# Reshaping a nanobody against a clostridial Spo0A-domain protein

The target is a protein from Clostridia containing the C-terminal domain of sporulation initiation factor Spo0A. Its site spans helices and loops, mixing hydrophobic, polar and charged residues.

Target sequence: MNIVDRIYDALKTLGIRRTYKGYYYVADAVYLVMSDASMLLYISKDLYPKVARMHDTSINCVERNIRTIVSSCWQSEYVKNLELMAGIPLYRKPTSGEFIDILSSYLLVKRA

Starting nanobody: QVQLQESGGGLVQAGGSLRLSCAASGTIFSNYAFGWYRQAPGKERELVAGITRFGRTAYADSVKSRFTISRDNAKNTVYLQMNSLKPEDTAVYYCAAKEYDGDEFDYWGQGTQVTVSS

Folding the sequences together gives this model.
């Protein structure tokens, strides 16, 4: 199974469907940070601009639509799966960057 | 509000090692990402190493493979292990913390001096 398919499987585990506008934004963000962790430290200057360019959209559109996905997951029955992926308790809703970090880190550890 | 206190700085000979510690207080430590910055005289402060809330690390090219950032959530402490030190590593080293996705760190320690003699 290639890395992109593994990303999509992780999103499915979190109840995130392709009907979310941000689905492919978050998938591409996870892919990028799996290759370069420094983008997690420069989300506004590096990660989101690159995703926005890939999708011919604005940085604000990328950020807003990823945030919607995070909020939806946090309020869903799938939040327990997110905590399992994080490996530590989540005392508050993660930020969009933290969400991307959780998924990317989980996929780097879980090699198929 | 997060309060950060660095320790472990000092004088060391080139090729030597040093471990910096950053104790954090006043909040839930596991909610924060941390970074180590350094500032040499006459130079801008630069990010040396960063560690995310969930343990992903990143390094400046100038220190890659020589420095290791780590965190201990049980002890509320961030570490910077510095190996194979060079005179060019001489600087004041600052611990910094942020809770959210901004590119800027919000909380800063007062710094600890590291001096590497040739």
């Amino acid at each position: 199974m290639n890395i992109v398919d593994r990303i999509y499987d992780a999103l499915k585990t979190l109840g995130i469907r392709r009907t979310y506008k941000g689905y492919y934004y978050v998938a591409d963000a996870v892919y990028l940070v799996m290759s370069d962790a420094s983008m997690l430290l420069y989300i506004s200057k590096d990660l989101y601009p690159k995703v926005a360019r890939m999708h011919d959209t604005s940085i604000n559109c990328v950020e807003r639509n990823i945030r919607t996905i995070v909020s939806s997951c946090w309020q869903s029955e799938y939040v327990k799966n997110l905590e399992l992926m994080a490996g530590i308790p989540l005392y508050r809703k993660p930020t969009s960057g933290e969400f991307i970090d959780i998924l990317s880190s989980y996929l780097l550890v879980k090699r198929a | 509000q997060v309060q950060l206190q660095e320790s472990g700085g000092g004088l060391v000979q080139a090729g030597g090692s040093l471990r910096l510690s950053c104790a954090a207080s006043g909040t839930i430590f596991s909610n924060y990402a941390f970074g180590w910055y350094r500032q040499a005289p006459g130079k801008e402060r630069e990010l040396v190493a960063g560690i995310t809330r969930f343990g992903r690390t990143a390094y400046a090219d100038s220190v890659k493979s020589r420095f290791t950032i780590s965190r201990d959530n049980a002890k509320n402490t961030v570490y910077l292990q510095m190996n194979s030190l060079k005179p060019e590593d001489t600087a004041v080293y600052y611990c910094a913390a942020k809770e959210y996705d901004g590119d800027e760190f919000d909380y800063w320690g007062q710094g600890t001096q590291v001096t590497v003699s040739s």

All structures and binding outcomes here are computed predictions, not laboratory measurements. Numbering runs sequentially along each chain rather than following an antibody scheme, and CDR1 to CDR3 are the nanobody's binding loops. Each step mutates the best design so far, and only improvements carry forward.

## I28W and Y100N

Does binding survive I28W and Y100N intact? Yes, and it is predicted to improve, so both stay.

In CDR3, Y100 only grazes target T95, whereas N100 rests against target E98. In CDR1, W28 makes no lasting contact. Framework Y37 gains a hydrogen bond to target Y42, which may contribute.

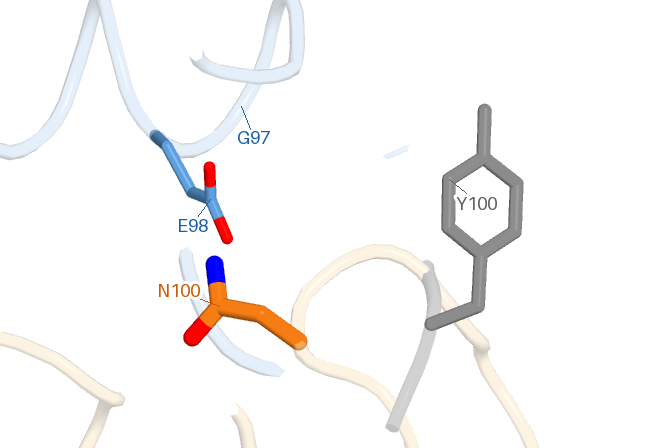
Y100N near target G97 and E98, overlaid on the new pose, with the old side chain gray, the new orange and target residues blue. These views use one predicted model apiece and draw its polar contacts as dashes; only those that persist from model to model count as bonds in the text.

## D103Y, E104S and F105L

How do D103Y, E104S and F105L affect this binder? The variant probably underperforms the best design so far by a wide margin.

In CDR3, D103 hydrogen-bonds to the backbone of target I43, S44 and K45, while tyrosine merely brushes S44. A small carboxylate can gather several backbone NH groups, which likely suits this spot. E104S also removes a salt bridge to target K45.

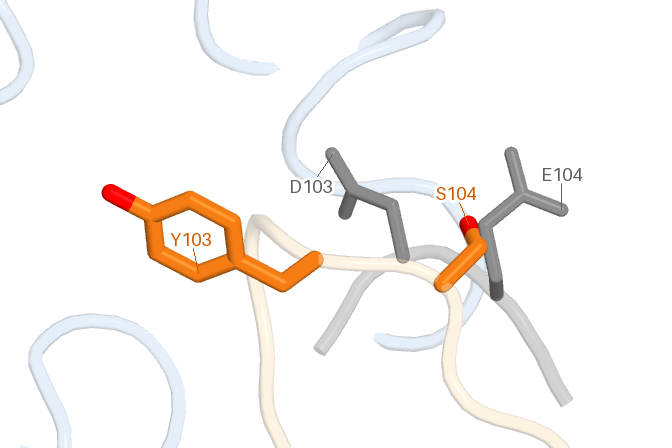
D103Y and E104S, with the old binder overlaid on the new pose.

## N31Y, T57S and D101N

Is binding diminished by N31Y, T57S and D101N? Yes, predicted binding falls.

Binder D101 hydrogen-bonds to target T95 and the G97 backbone. Asparagine, similar in size but neutral, loses both bonds and leans on target I43, suggesting that the carboxylate matters. Y31 settles against target R92, while position 57 stays marginal.

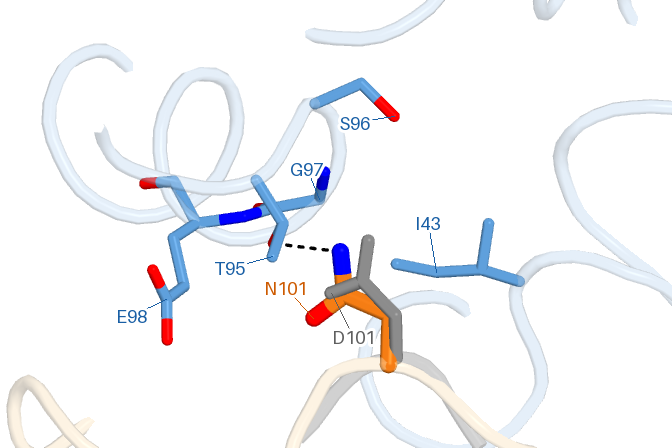
D101N beside target I43, T95 and G97.

## N31D and R56K

Do N31D and R56K represent an improvement? No, the prediction is a large regression.

D31 gains a salt bridge to target R92. In CDR2, K56 keeps arginine's contacts with target A37, L40 and L108 but loses its hydrogen bonds to V33, M34 and S104. Other hydrogen bonds appear, so the contacts do not readily explain the drop.

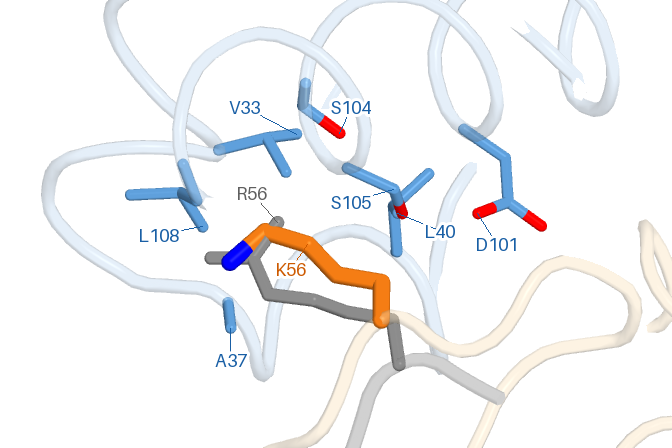
R56K among target V33, A37, L40, S104 and L108.

## R53K, T57L and F105W

Do R53K, T57L and F105W gain or lose affinity? The variant gains predicted affinity, and all three carry forward.

F105 only skims target Y42, whereas tryptophan, larger and carrying a ring NH, hydrogen-bonds to it and lies against target L41. That plausibly helps, though no mutation is isolated. K53 preserves the salt bridge to target E98, and L57 remains peripheral.

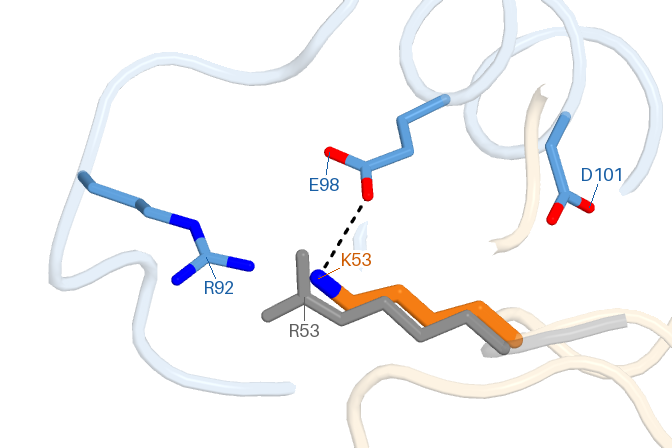
R53K near target R92, E98 and D101.

## W28V, Y32I and F54Y

How do W28V, Y32I and F54Y stack up against the best design so far? They are roughly level in computed binding, so none is kept.

Neither CDR1 position holds a steady contact before or after. Y54 retains phenylalanine's contacts with target I88, E98, D101 and I102 but loses A86 and L90, suggesting that either ring can serve.

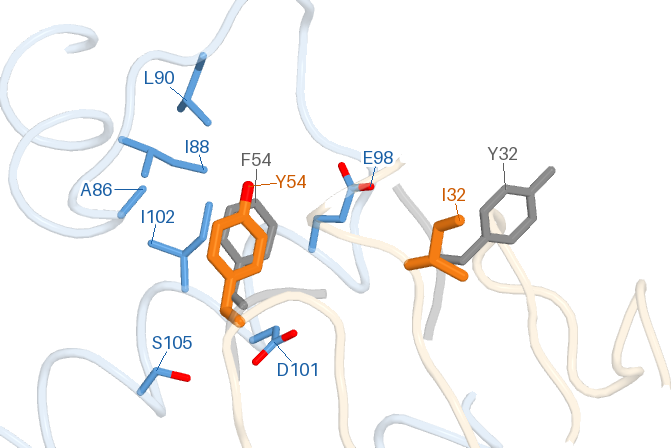
F54Y and Y32I, with target A86, I88, L90, E98 and I102.

## F54S and D103F

Does binding survive F54S and D103F intact? No, it is predicted to weaken sharply.

The nanobody can no longer be placed reliably, so its new contacts are unknown. Serine removes the ring that covers target A86, I88, L90 and I102, and phenylalanine removes the carboxylate that holds the target backbone. Either loss could be responsible.

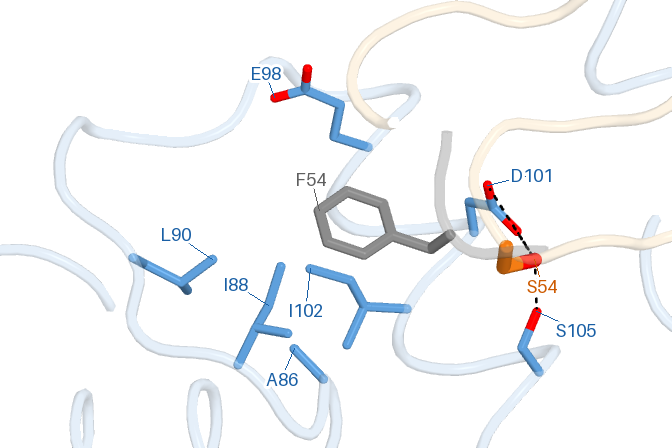
F54S with target A86, I88, L90 and I102.

## Y32I and R56L

What do Y32I and R56L do to this binder? The variant is predicted to outperform the best design so far and replaces it.

L56 sits against target A37, S104 and S105 without arginine's hydrogen bonds, so those bonds appear dispensable. I32 makes no steady contact, while the K53 backbone gains a bond to target D101. The source of the gain is unclear.

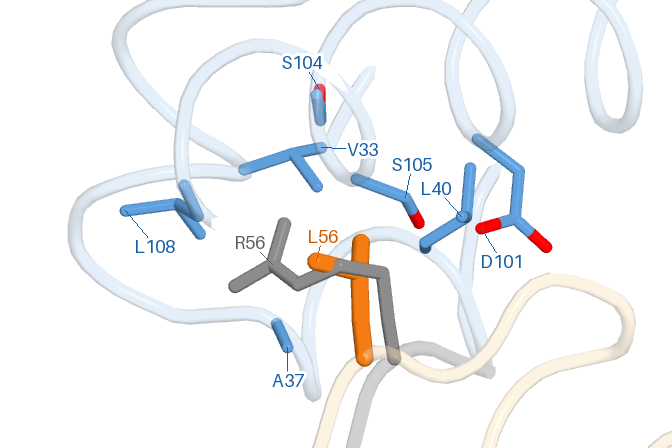
R56L among target V33, A37, S104 and S105.

## L56F, D101I and G102L

Is binding diminished by L56F, D101I and G102L? Yes, modelled binding is greatly diminished.

F56 reaches additional target residues V33, L40 and L108, and L102 meets target I43, Y48 and G97, which glycine does not. However, I101 cannot make aspartate's hydrogen bonds to target T95 and G97. Extra hydrophobic contact may be a poor substitute.

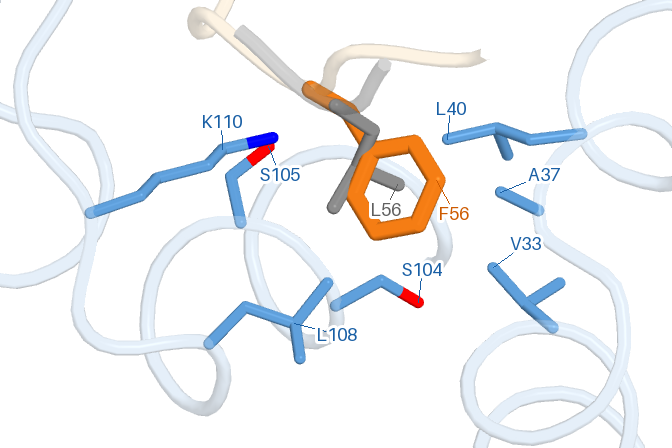
L56F among target V33, A37, L40 and L108.

## A58L and D103V

Are A58L and D103V an improvement? No, they bring a steep predicted regression.

L58 keeps alanine's contacts with target A37 and S38 and adds L41. V103 loses the hydrogen bonds to the backbone of target I43 through K45, the likelier cause, since valine's side chain cannot accept any.

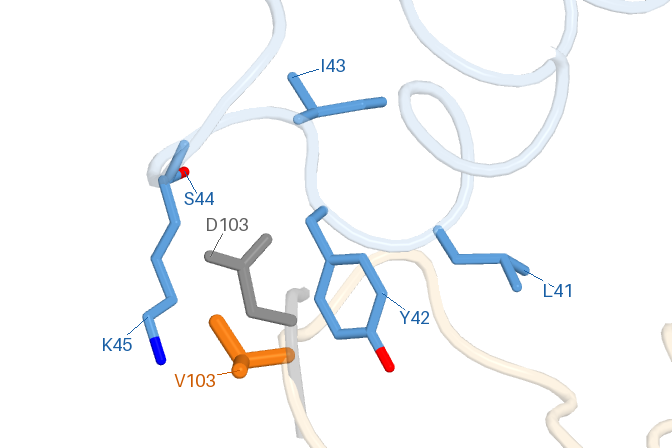
D103V beside target L41 through K45.

## F54T and D101N

Is affinity gained or lost with F54T and D101N? Much of the predicted affinity is lost.

T54 hydrogen-bonds to target D101 and S105 but gives up the ring's contacts with A86, I88 and E98, probably because it is too short. Binder N101 again lacks the bonds to target T95 and G97. Both mutations may hurt.

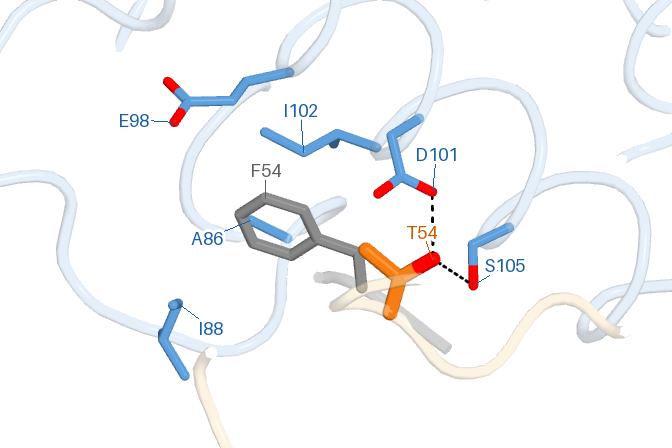
F54T near target A86, I88, D101 and S105.

## G50S, F54Y and K98L

Where do G50S, F54Y and K98L stand against the best design so far? They fall far behind in predicted binding.

L98 still touches target L41 but loses lysine's hydrogen bond to its backbone. S50, like glycine, hardly reaches that residue. Y54 keeps the ring's contacts and adds target L90, so suspicion falls on the other two mutations.

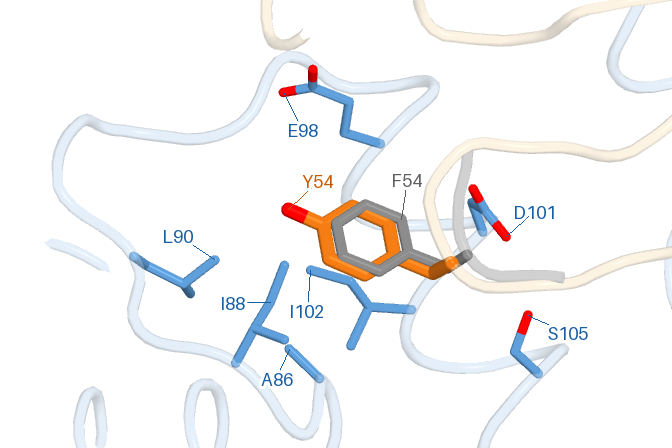
F54Y among target A86, I88, L90 and I102.

## D101K and D103V

Does binding come through D101K and D103V intact? No, it is expected to weaken severely.

No dependable arrangement of the complex emerges. Both CDR3 aspartates that bond to the target backbone are gone, one with its charge reversed, which plausibly leaves the loop unanchored.

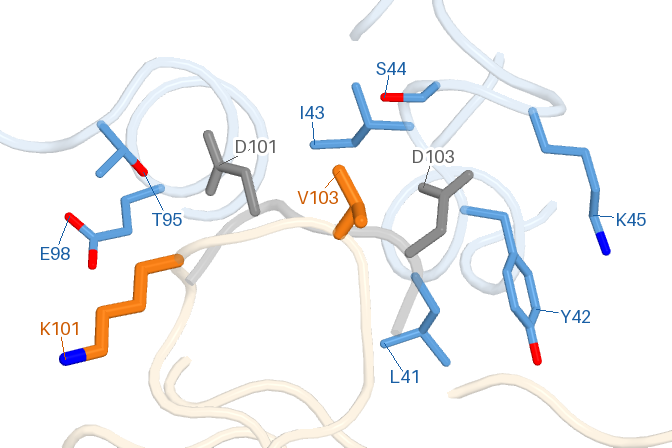
D103V and D101K laid onto the earlier pose, near target L41 through K45, T95 and E98.

## N31V, F54Y and G102E

How do N31V, F54Y and G102E affect the binder? This variant probably outperforms the best design so far, and all three mutations stay.

Y54 adds target L90 to the ring's contacts, while V31 and E102 lose their predecessors' faint ones. Binder D101 gains a hydrogen bond to the target S96 backbone. F54Y also appears in a level variant and a much poorer one, so the accompanying mutations seem to matter, perhaps through loop shape.

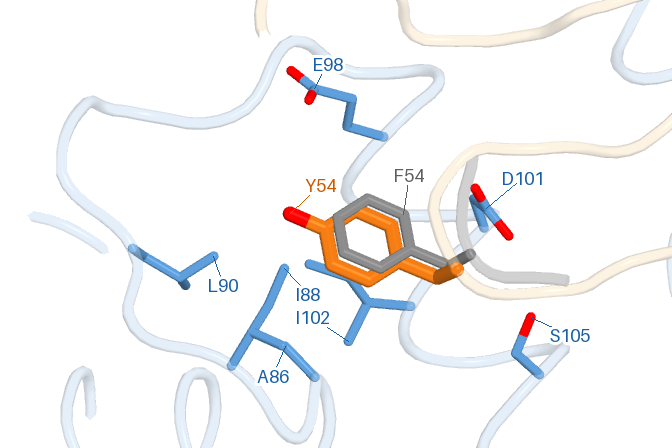
F54Y beside target A86, I88, L90, E98 and I102.

## K98W, D101L and D103K

Do K98W, D101L and D103K diminish binding? Yes, computed binding drops heavily.

W98 touches target L41 without bonding to its backbone. L101 trades hydrogen bonds to target T95, S96 and G97 for contact with L40 and G97, and K103 loses steady contact altogether. Stripping these polar attachments from CDR3 likely explains the fall.

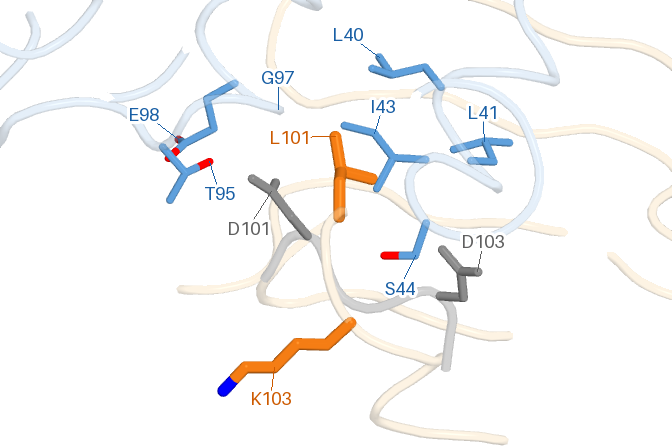
D101L and D103K near target L40, I43, S44, T95 and G97.

## Y54L, D103I and W105Y

Do Y54L, D103I and W105Y improve binding? No, the prediction is a major regression.

L54 loses the ring's reach to target A86, I88, L90 and E98. I103 disengages, and Y105 only grazes target L41. The nanobody also shifts position, perhaps because several supports weaken together.

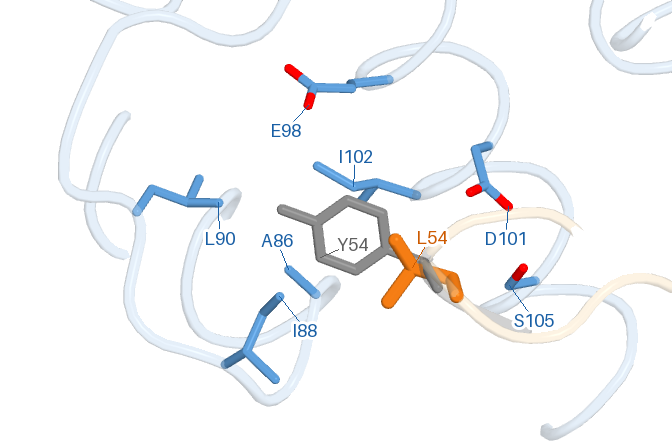
Y54L with target A86, I88, L90, D101 and I102.

## S30I, T52V and D103Y

Do S30I, T52V and D103Y gain or lose affinity? They lose substantial predicted affinity.

Y103 rests on target K45 without aspartate's bonds to the backbone. V52 resembles threonine in shape but lacks the hydroxyl that bonds to target D101. Position 30 stays marginal, so the lost hydrogen bonds are the likely cause.

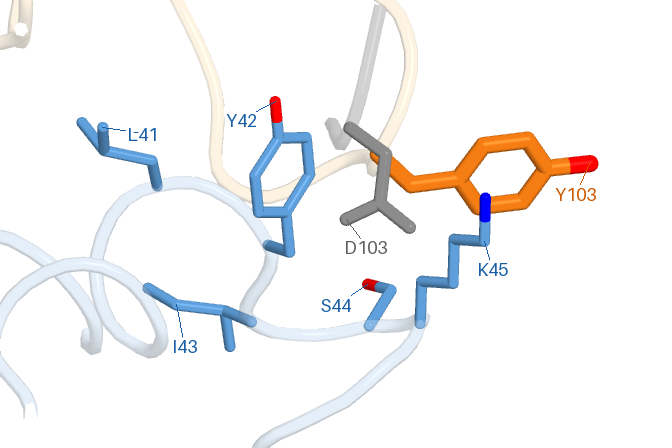
D103Y beside target L41 through K45.

## What this target wants from a binder

The best design overall comes from the N31V, F54Y and G102E step and also carries I28W, Y32I, R53K, R56L, T57L, Y100N and F105W. Its predicted binding is far better than the starting nanobody's, and its interface is modelled with confidence.

Final sequence: QVQLQESGGGLVQAGGSLRLSCAASGTWFSVIAFGWYRQAPGKERELVAGITKYGLLAYADSVKSRFTISRDNAKNTVYLQMNSLKPEDTAVYYCAAKENDEDEWDYWGQGTQVTVSS

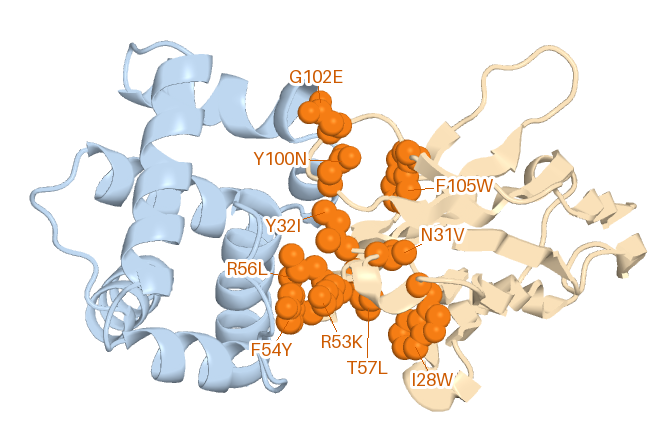
The final complex, with the target pale blue, the binder pale orange and side chains that differ from the start as orange spheres.

Because mutations come in groups, individual roles remain inferences. The predictions most consistently favor aspartates at binder positions 101 and 103, bonding to target T95 through G97 and I43 through K45 respectively. Every variant replacing either fares worse. They also favor an aromatic ring, phenylalanine or tyrosine, at binder position 54, covering target A86, I88, L90 and I102.

Around these, the favored design places K98 and W105 at target L41, T52 at target D101, a positive residue at 53 opposite target E98, and leucine at 56 against target A37, S104 and S105. The predictions argue against shrinking the ring at 54, and against exchanging CDR3's hydrogen bonds to the target backbone for hydrophobic bulk.